# Substitutions in a minibinder against ribosomal protein bS6

Target, small ribosomal subunit protein bS6: MNKYELAVVISGKLEEDDKNAVLGKVKDLVERFDGKITSVDEQGKKRFAYEVAKMKEGYYNFIHFEAEANVPAEIESRIRIMDNVVRYLIVVDDVEAPAPKAEKPAENAETEAAE

Starting minibinder, 91 residues: GNRPGVLILFEKGGSREKQMFIFAYVEDGEFFVKELSREDIKYKSERKFKSIDEAIEYVVKEVRRFLGDNVDEIIEKIVKAIREELEEAMQ

Structure prediction before any mutation:
């Protein structure tokens, strides 16, 4: 079991009910492959710094989950074709201390400052 | 939780080869930059800054590293968006 974070951007053209349905499908997808969701952080509708997919905003969400190492690829292959998911990215969710101060944030560490 | 902020979403080499998602936001009077990236490896980081200028400087550095040269127009849009959204949130 590894810890992962799935960042999901849902189309800003959707109203809340339709956005919630899409997010529900993403959560169901994670669980379908035996991912155990530990938290969902919904940031709501956010401005893009520049236009993305002909949109100026989208719903930003983080899903933290635990799963076997093969699960992220299974999720990615299905979410890639999911309607109204504009962007997605799965990374290793490392809760260790921040990287040494001489380095850039390229490490897999996550800082507690976001909590 | 919902925090005031702006998204910077990049893809390079097509939509799925290399990606960088940056969420620049405000919480409790401080500036944060959360970065998720897929390049050679997948990683994430989150950094806290006491000033918006420091946060912007970091975001610009990461964007230039990811996109390379010839990106001044995109950088200007990013800086403008960060100032507009995060300064208003700090009022």
């Amino acid at each position: 079991m590894n810890k992962y974070e799935l960042a999901v951007v849902i189309s800003g053209k959707l109203e809340e009910d339709d956005k919630n349905a899409v997010l529900g499908k993403v959560k169901d997808l994670v669980e379908r492959f035996d991912g155990k969701i530990t938290s969902v952080d919904e940031q709501g509708k956010k401005r893009f710094a520049y236009e993305v997919a002909k949109m100026k905003e989208g719903y930003y969400n983080f899903i933290h989950f635990e799963a076997e190492a093969n699960v992220p690829a299974e999720i990615e292959s299905r979410i890639r074709i999911m309607d109204n998911v504009v962007r997605y990215l799965i990374v290793v969710d490392d809760v260790e201390a921040p990287a040494p101060k001489a380095e850039k944030p390229a490490e897999n560490a996550e800082t507690e400052a976001a909590e | 939780g919902n925090r005031p902020g702006v998204l910077i979403l990049f893809e390079k080499g097509g939509s799925r080869e290399k990606q960088m998602f940056i969420f620049a936001y405000v919480e409790d009077g401080e500036f944060f930059v959360k970065e998720l990236s897929r390049e050679d490896i997948k990683y994430k980081s989150e950094r806290k800054f006491k000033s918006i200028d420091e946060a912007i400087e970091y975001v610009v550095k990461e964007v230039r590293r990811f996109l390379g040269d010839n990106v001044d127009e995109i950088i200007e849009k990013i800086v403008k968006a960060i100032r507009e959204e995060l300064e208003e949130a700090m009022q």

The binder covered the target's β-sheet. Its first strand paired with the backbone of target R47 and A49, while its second laid F21 and F23 across a surface that included target A7, Y60, F62 and L89. Salt bridges to target E5, D41, R47, E76, R87 and D93 surrounded this patch. All structures and outcomes were computed, and none was tested experimentally.

Each candidate was made from, and compared with, the best design up to that point, called the parent sequence.

## The sheet face and its surroundings

N2Y+F21Y was predicted to be tolerated, with no gain, and was not kept. In the binder's N-terminal loop, Y2 lost the hydrogen bond that N2 had made to target K46. On strand 2, Y21 preserved the phenylalanine's packing and added a hydrogen bond to the backbone of target Y88. The effects may have cancelled, or both may have been small.

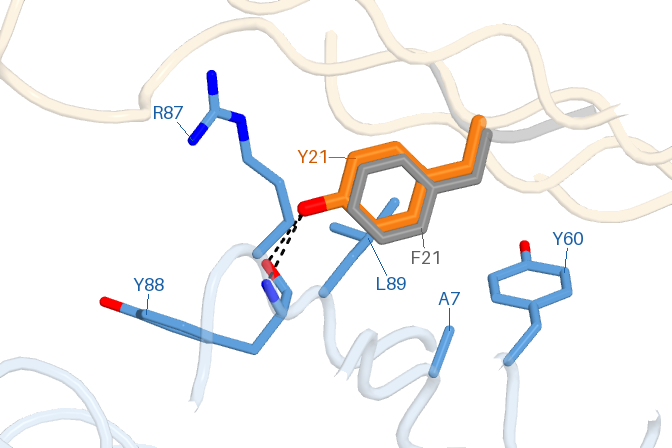
F21Y near target A7, R87, Y88 and L89, with the old side chain gray, the new one orange and target residues blue. Only one of the repeated predictions is pictured each time, with dashes for its possible hydrogen bonds; the discussion ignores those that don't recur across predictions.

E27A+E62I made no appreciable difference in silico, and the parent sequence stood. Binder position 27 had no stable target contact before or after, and position 62, in helix 1, gave up only a glancing contact with target P105.

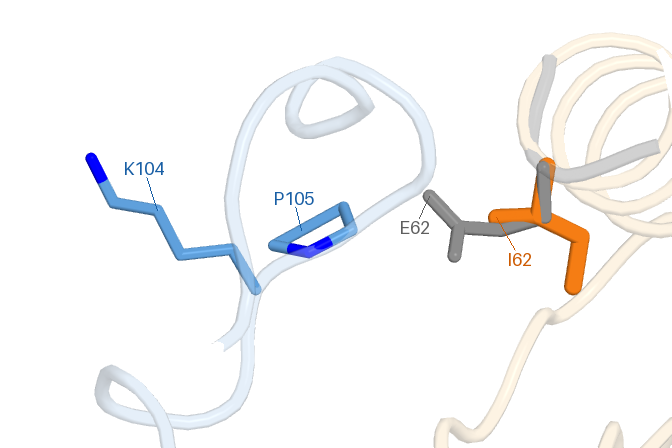
E62I beside target K104 and P105.

E11D+S37L was predicted to bind better and became the parent sequence. On binder strand 1, the shorter D11 retained the salt bridge to target R87, while L37, like the serine, only grazed target L89 and V91. The binder shifted, and its R16 left target R80 to hydrogen-bond with the backbone of target V86, although this put it near another positive charge, target R87. Neither substitution could be credited alone.

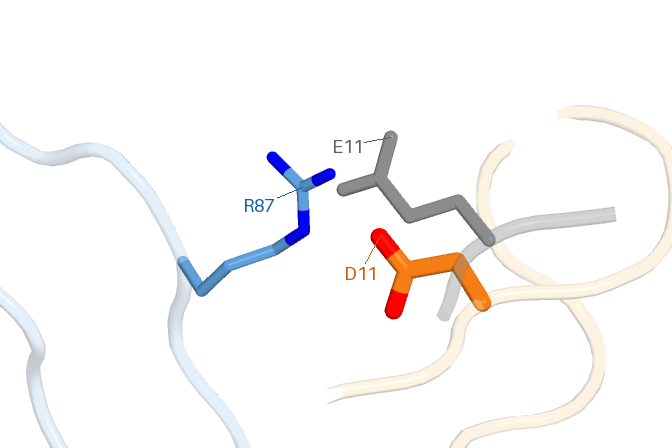
E11D beside target R87.

L7F+F23M was predicted to bind far worse and was discarded. Binder L7 and F23 had both rested against target K46 and Y60. F7 kept the strand pairing but exchanged target F48 for Q43 and F62, and M23 no longer reached target K46 or Y60. Moving the aromatic ring from one strand to the other probably spoiled the fit.

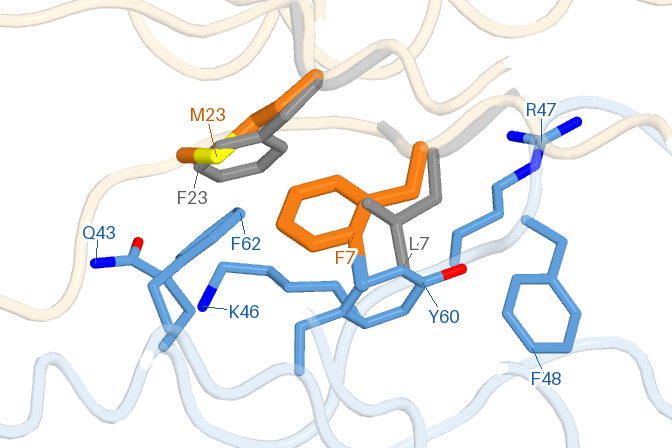
L7F and F23M among target Q43, K46, F48, Y60 and F62.

## The binder's loops and second helix

N2A+R16N underperformed in silico. A2 could not hydrogen-bond to target K46, and the neighbouring binder G1 lost its bond to target D41. N16 bonded to target Y88, replacing the arginine's bond to the V86 backbone. Since the K46 bond had been lost without net cost in N2Y+F21Y, the other changes seemed likelier causes.

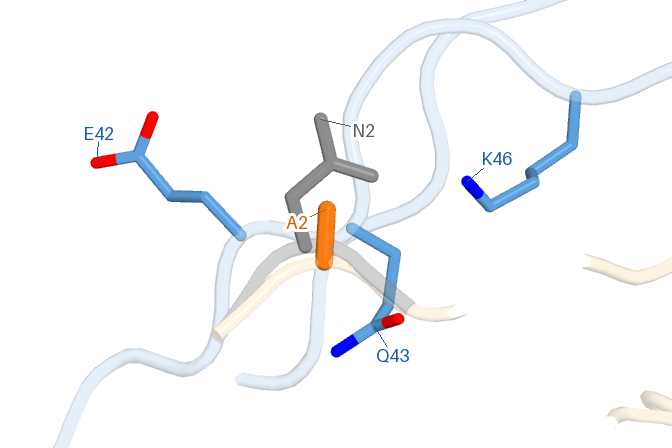
N2A near target E42, Q43 and K46.

I78K+E84N was predicted to be damaging. In helix 2, K78 still lay against target A49 and also reached Y50, but it placed a charge at a largely nonpolar contact. The neutral N84 lost the salt bridge to target R47. Either could have accounted for the decline.

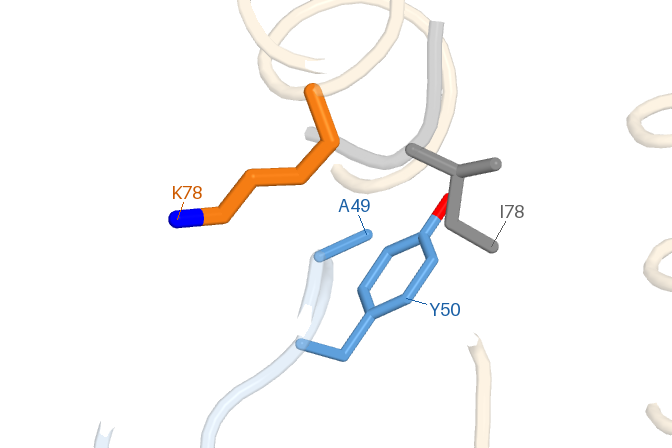
I78K beside target A49 and Y50.

G1N+Q19F was predicted to bind worse. N1 kept the backbone hydrogen bond to target Q43 but lost that to D41, and the binder shifted. On strand 2, Q19 had bonded to the backbone of target Y88 and contacted L89. Phenylalanine, whose side chain cannot make that bond, merely brushed Y88.

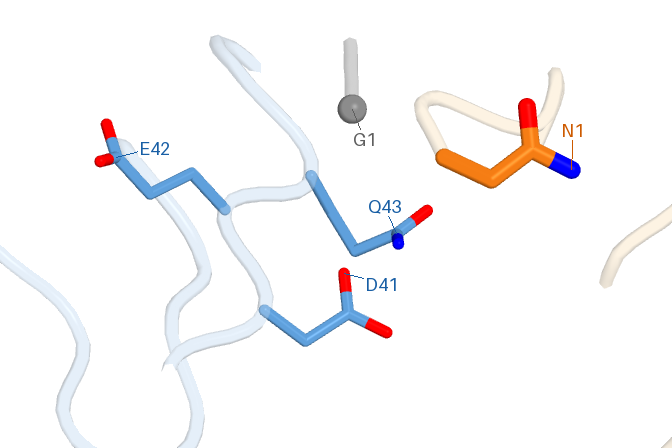
G1N near target D41, E42 and Q43.

## The outer strands and charged rim

E17Y+Y43R outperformed the parent sequence in silico and replaced it, carrying E11D+S37L forward too. Binder loop position 17 had no lasting target contact in either form, and position 43, on strand 4, stayed at the fringe of target V91. The binder moved and its net charge became more positive, but the contacts did not explain the gain.

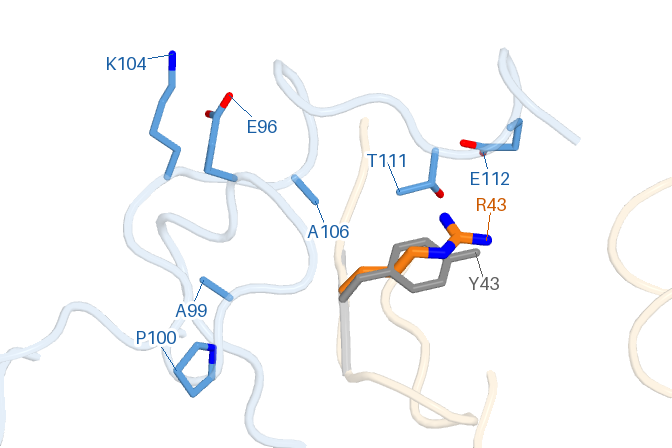
Y43R with target E96, P100, T111 and E112.

K34E+E84L was predicted to bind worse than this new parent sequence. On strand 3, K34 had paired with target E5, an attraction that glutamate could not supply, and L84 gave up the salt bridge to target R47. Binder R3 also lost its bridge to target D41 as the complex rearranged. Both candidates lacking E84 had thus declined, suggesting that its charge mattered, though neither isolated it.

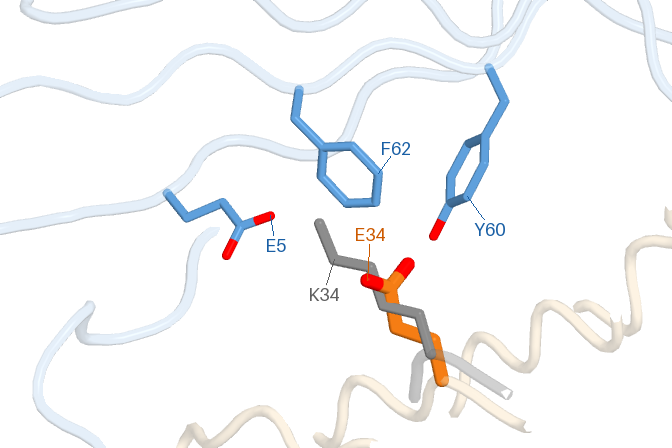
K34E near target E5, Y60 and F62.

E35V+R43Q was predicted to be severely damaging. Neither glutamate nor valine at binder position 35 engaged the target consistently, and Q43 gained a hydrogen bond to target T111. The binder shifted, and its I8, L9 and K77 lost contact with target A49, V52 and Y50, respectively. The direct contacts did not explain so large a decline.

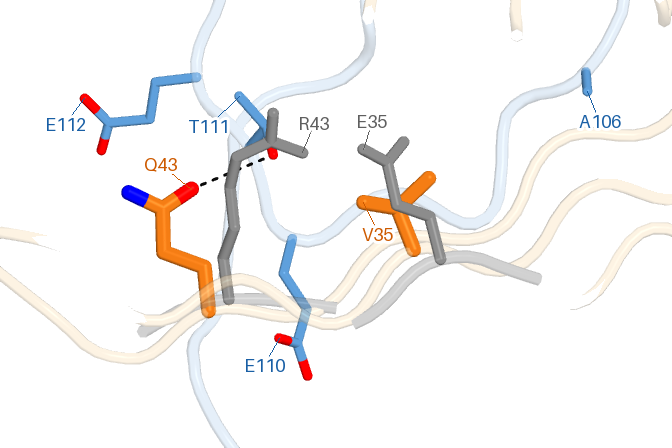
R43Q and E35V with target A106, E110, T111 and E112.

D11E+E62R was predicted to be neutral and was not adopted. Restoring glutamate at binder position 11 maintained the salt bridge to target R87 and added packing against it, while R62 stayed clear of the target. Either acid therefore appeared to serve, which cautioned against attributing the earlier gain to E11D.

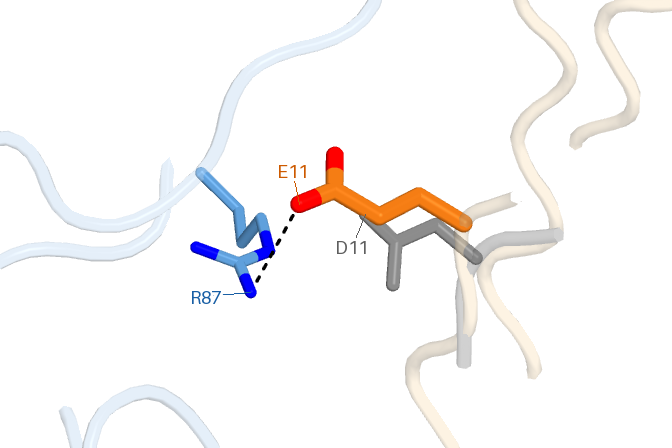
D11E beside target R87.

G1S+D11R underperformed in silico. Like asparagine before it, serine at binder position 1 lost the backbone bond to target D41, perhaps because that bond needed glycine's flexibility. R11 still lay against target R87, but two adjacent positive charges replaced the salt bridge, and the binder shifted.

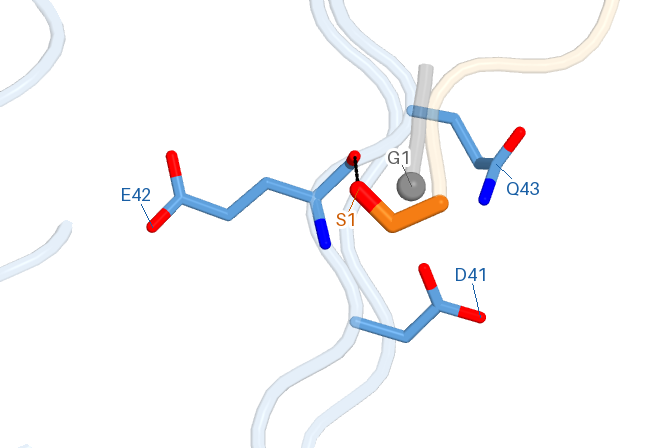
G1S near target D41, E42 and Q43.

K42P+A55V was predicted to be tolerated, leaving the parent sequence in place. On strand 4, P42 lost the lysine's salt bridge to target E76 but stayed against V91 and gained a backbone hydrogen bond with target V92, possibly in compensation. Binder position 55 remained outside the interface.

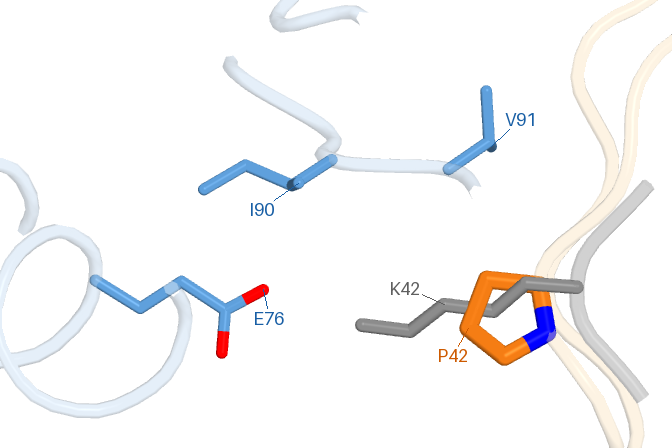
K42P near target E76, I90 and V91.

D11R+K42P was predicted to bind about as well as the parent sequence and was not kept. The substitutions removed the salt bridges to target R87 and E76, but the binder settled differently and its R38 paired with E76 instead. A positive charge at position 11 could evidently be accommodated here, making G1S a plausible contributor to the decline of G1S+D11R.

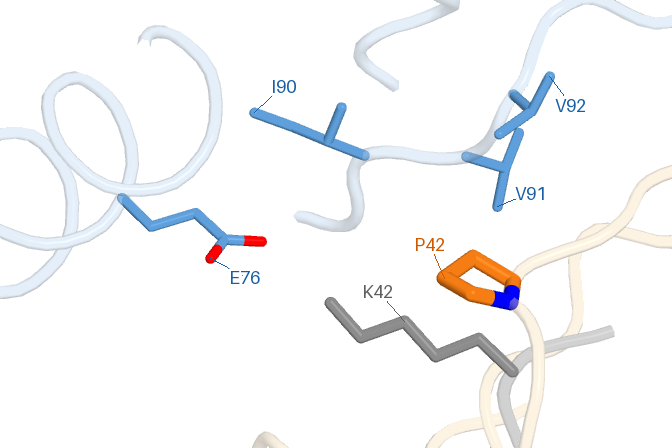
K42P with target E76, I90, V91 and V92.

D11R+E35R was predicted to bind far worse. R11 again faced target R87, and although R35 formed a salt bridge with target E112, binder K77 and I78 lost their contacts with target Y50 and A49. Both replacements of E35 had now accompanied large declines. This hinted at an indirect role for the glutamate, though it was never changed alone.

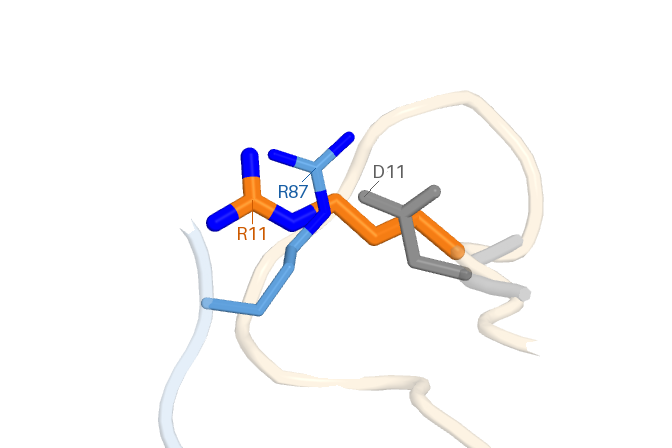
D11R beside target R87.

K42P+E85V performed on a par with the parent sequence in silico and did not replace it. P42 again bonded to the backbone of target V92, with binder R38 taking over target E76. In helix 2, V85 lost the salt bridge and most of the contact with target R47, suggesting that E85 was more dispensable than its neighbour E84.

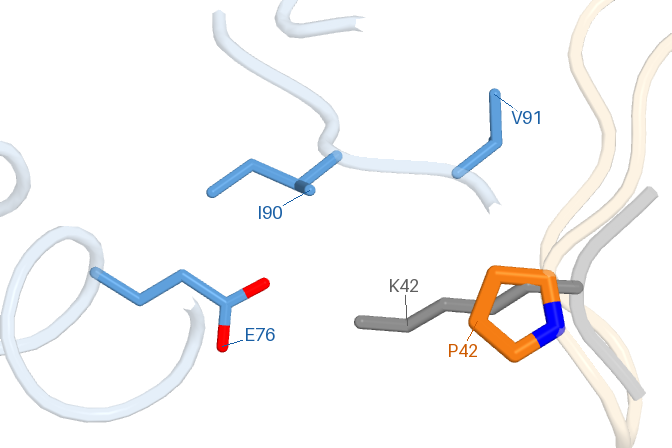
K42P beside target E76, I90 and V91.

R16K+F23R was predicted to be highly damaging. The binder could not be placed reliably on the target, so no new contacts could be assigned. Binder R16 had only skimmed target V86 and Y88, whereas F23 had nestled among target Q43, K46, Y60 and F62. A positive charge in that aromatic site, next to K46, was the more probable cause.

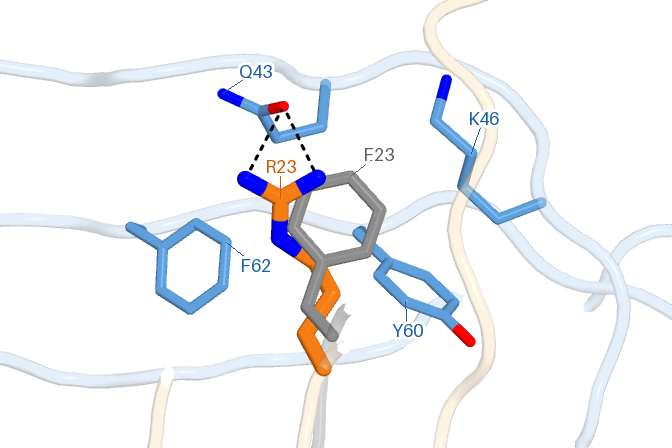
F23R with target Q43, K46, Y60 and F62.

## The resulting interface

The best design carried E11D+E17Y+S37L+Y43R. It was predicted to bind better than the starting design, and its interface was modelled with confidence.

Final sequence: GNRPGVLILFDKGGSRYKQMFIFAYVEDGEFFVKELLREDIKRKSERKFKSIDEAIEYVVKEVRRFLGDNVDEIIEKIVKAIREELEEAMQ

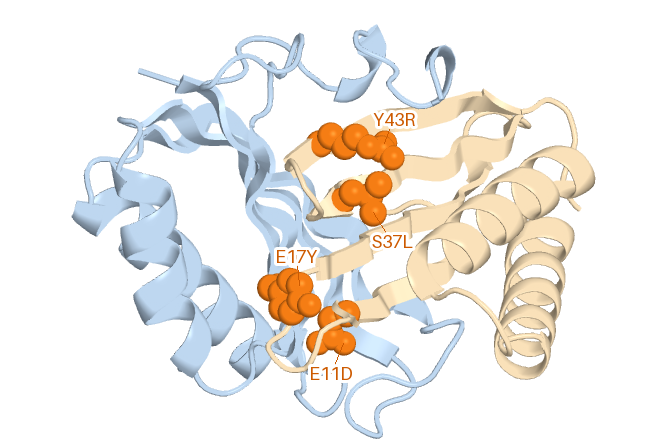
The final complex, with the target pale blue, the binder pale orange and side chains that differ from the start as orange spheres.

The predictions favored a binder that paired its first strand with target R47 and A49 and covered the sheet with nonpolar side chains. Binder L7 and L9 met target F48, F21 lay over target A7 and L89, and F23 sat against target Y60 and F62. Tyrosine appeared acceptable at position 21, but both candidates that replaced F23 fared much worse.

Around this core, the favored binder had glycine at position 1, glutamine at 19 for the target Y88 backbone, and nonpolar I78 against target A49. It also matched charges, with K34 facing target E5, E84 facing target R47 and, less strictly, either acid at 11 facing target R87. The salt bridges of binder K42 and E85 appeared dispensable, and both gains came from peripheral substitutions that left the core residues unchanged.

Because substitutions were always paired, these preferences remained inferences. The predictions argued most strongly against rearranging the L7 and F23 packing, putting a charge at position 23, or replacing binder E35 merely because it lacked a target contact.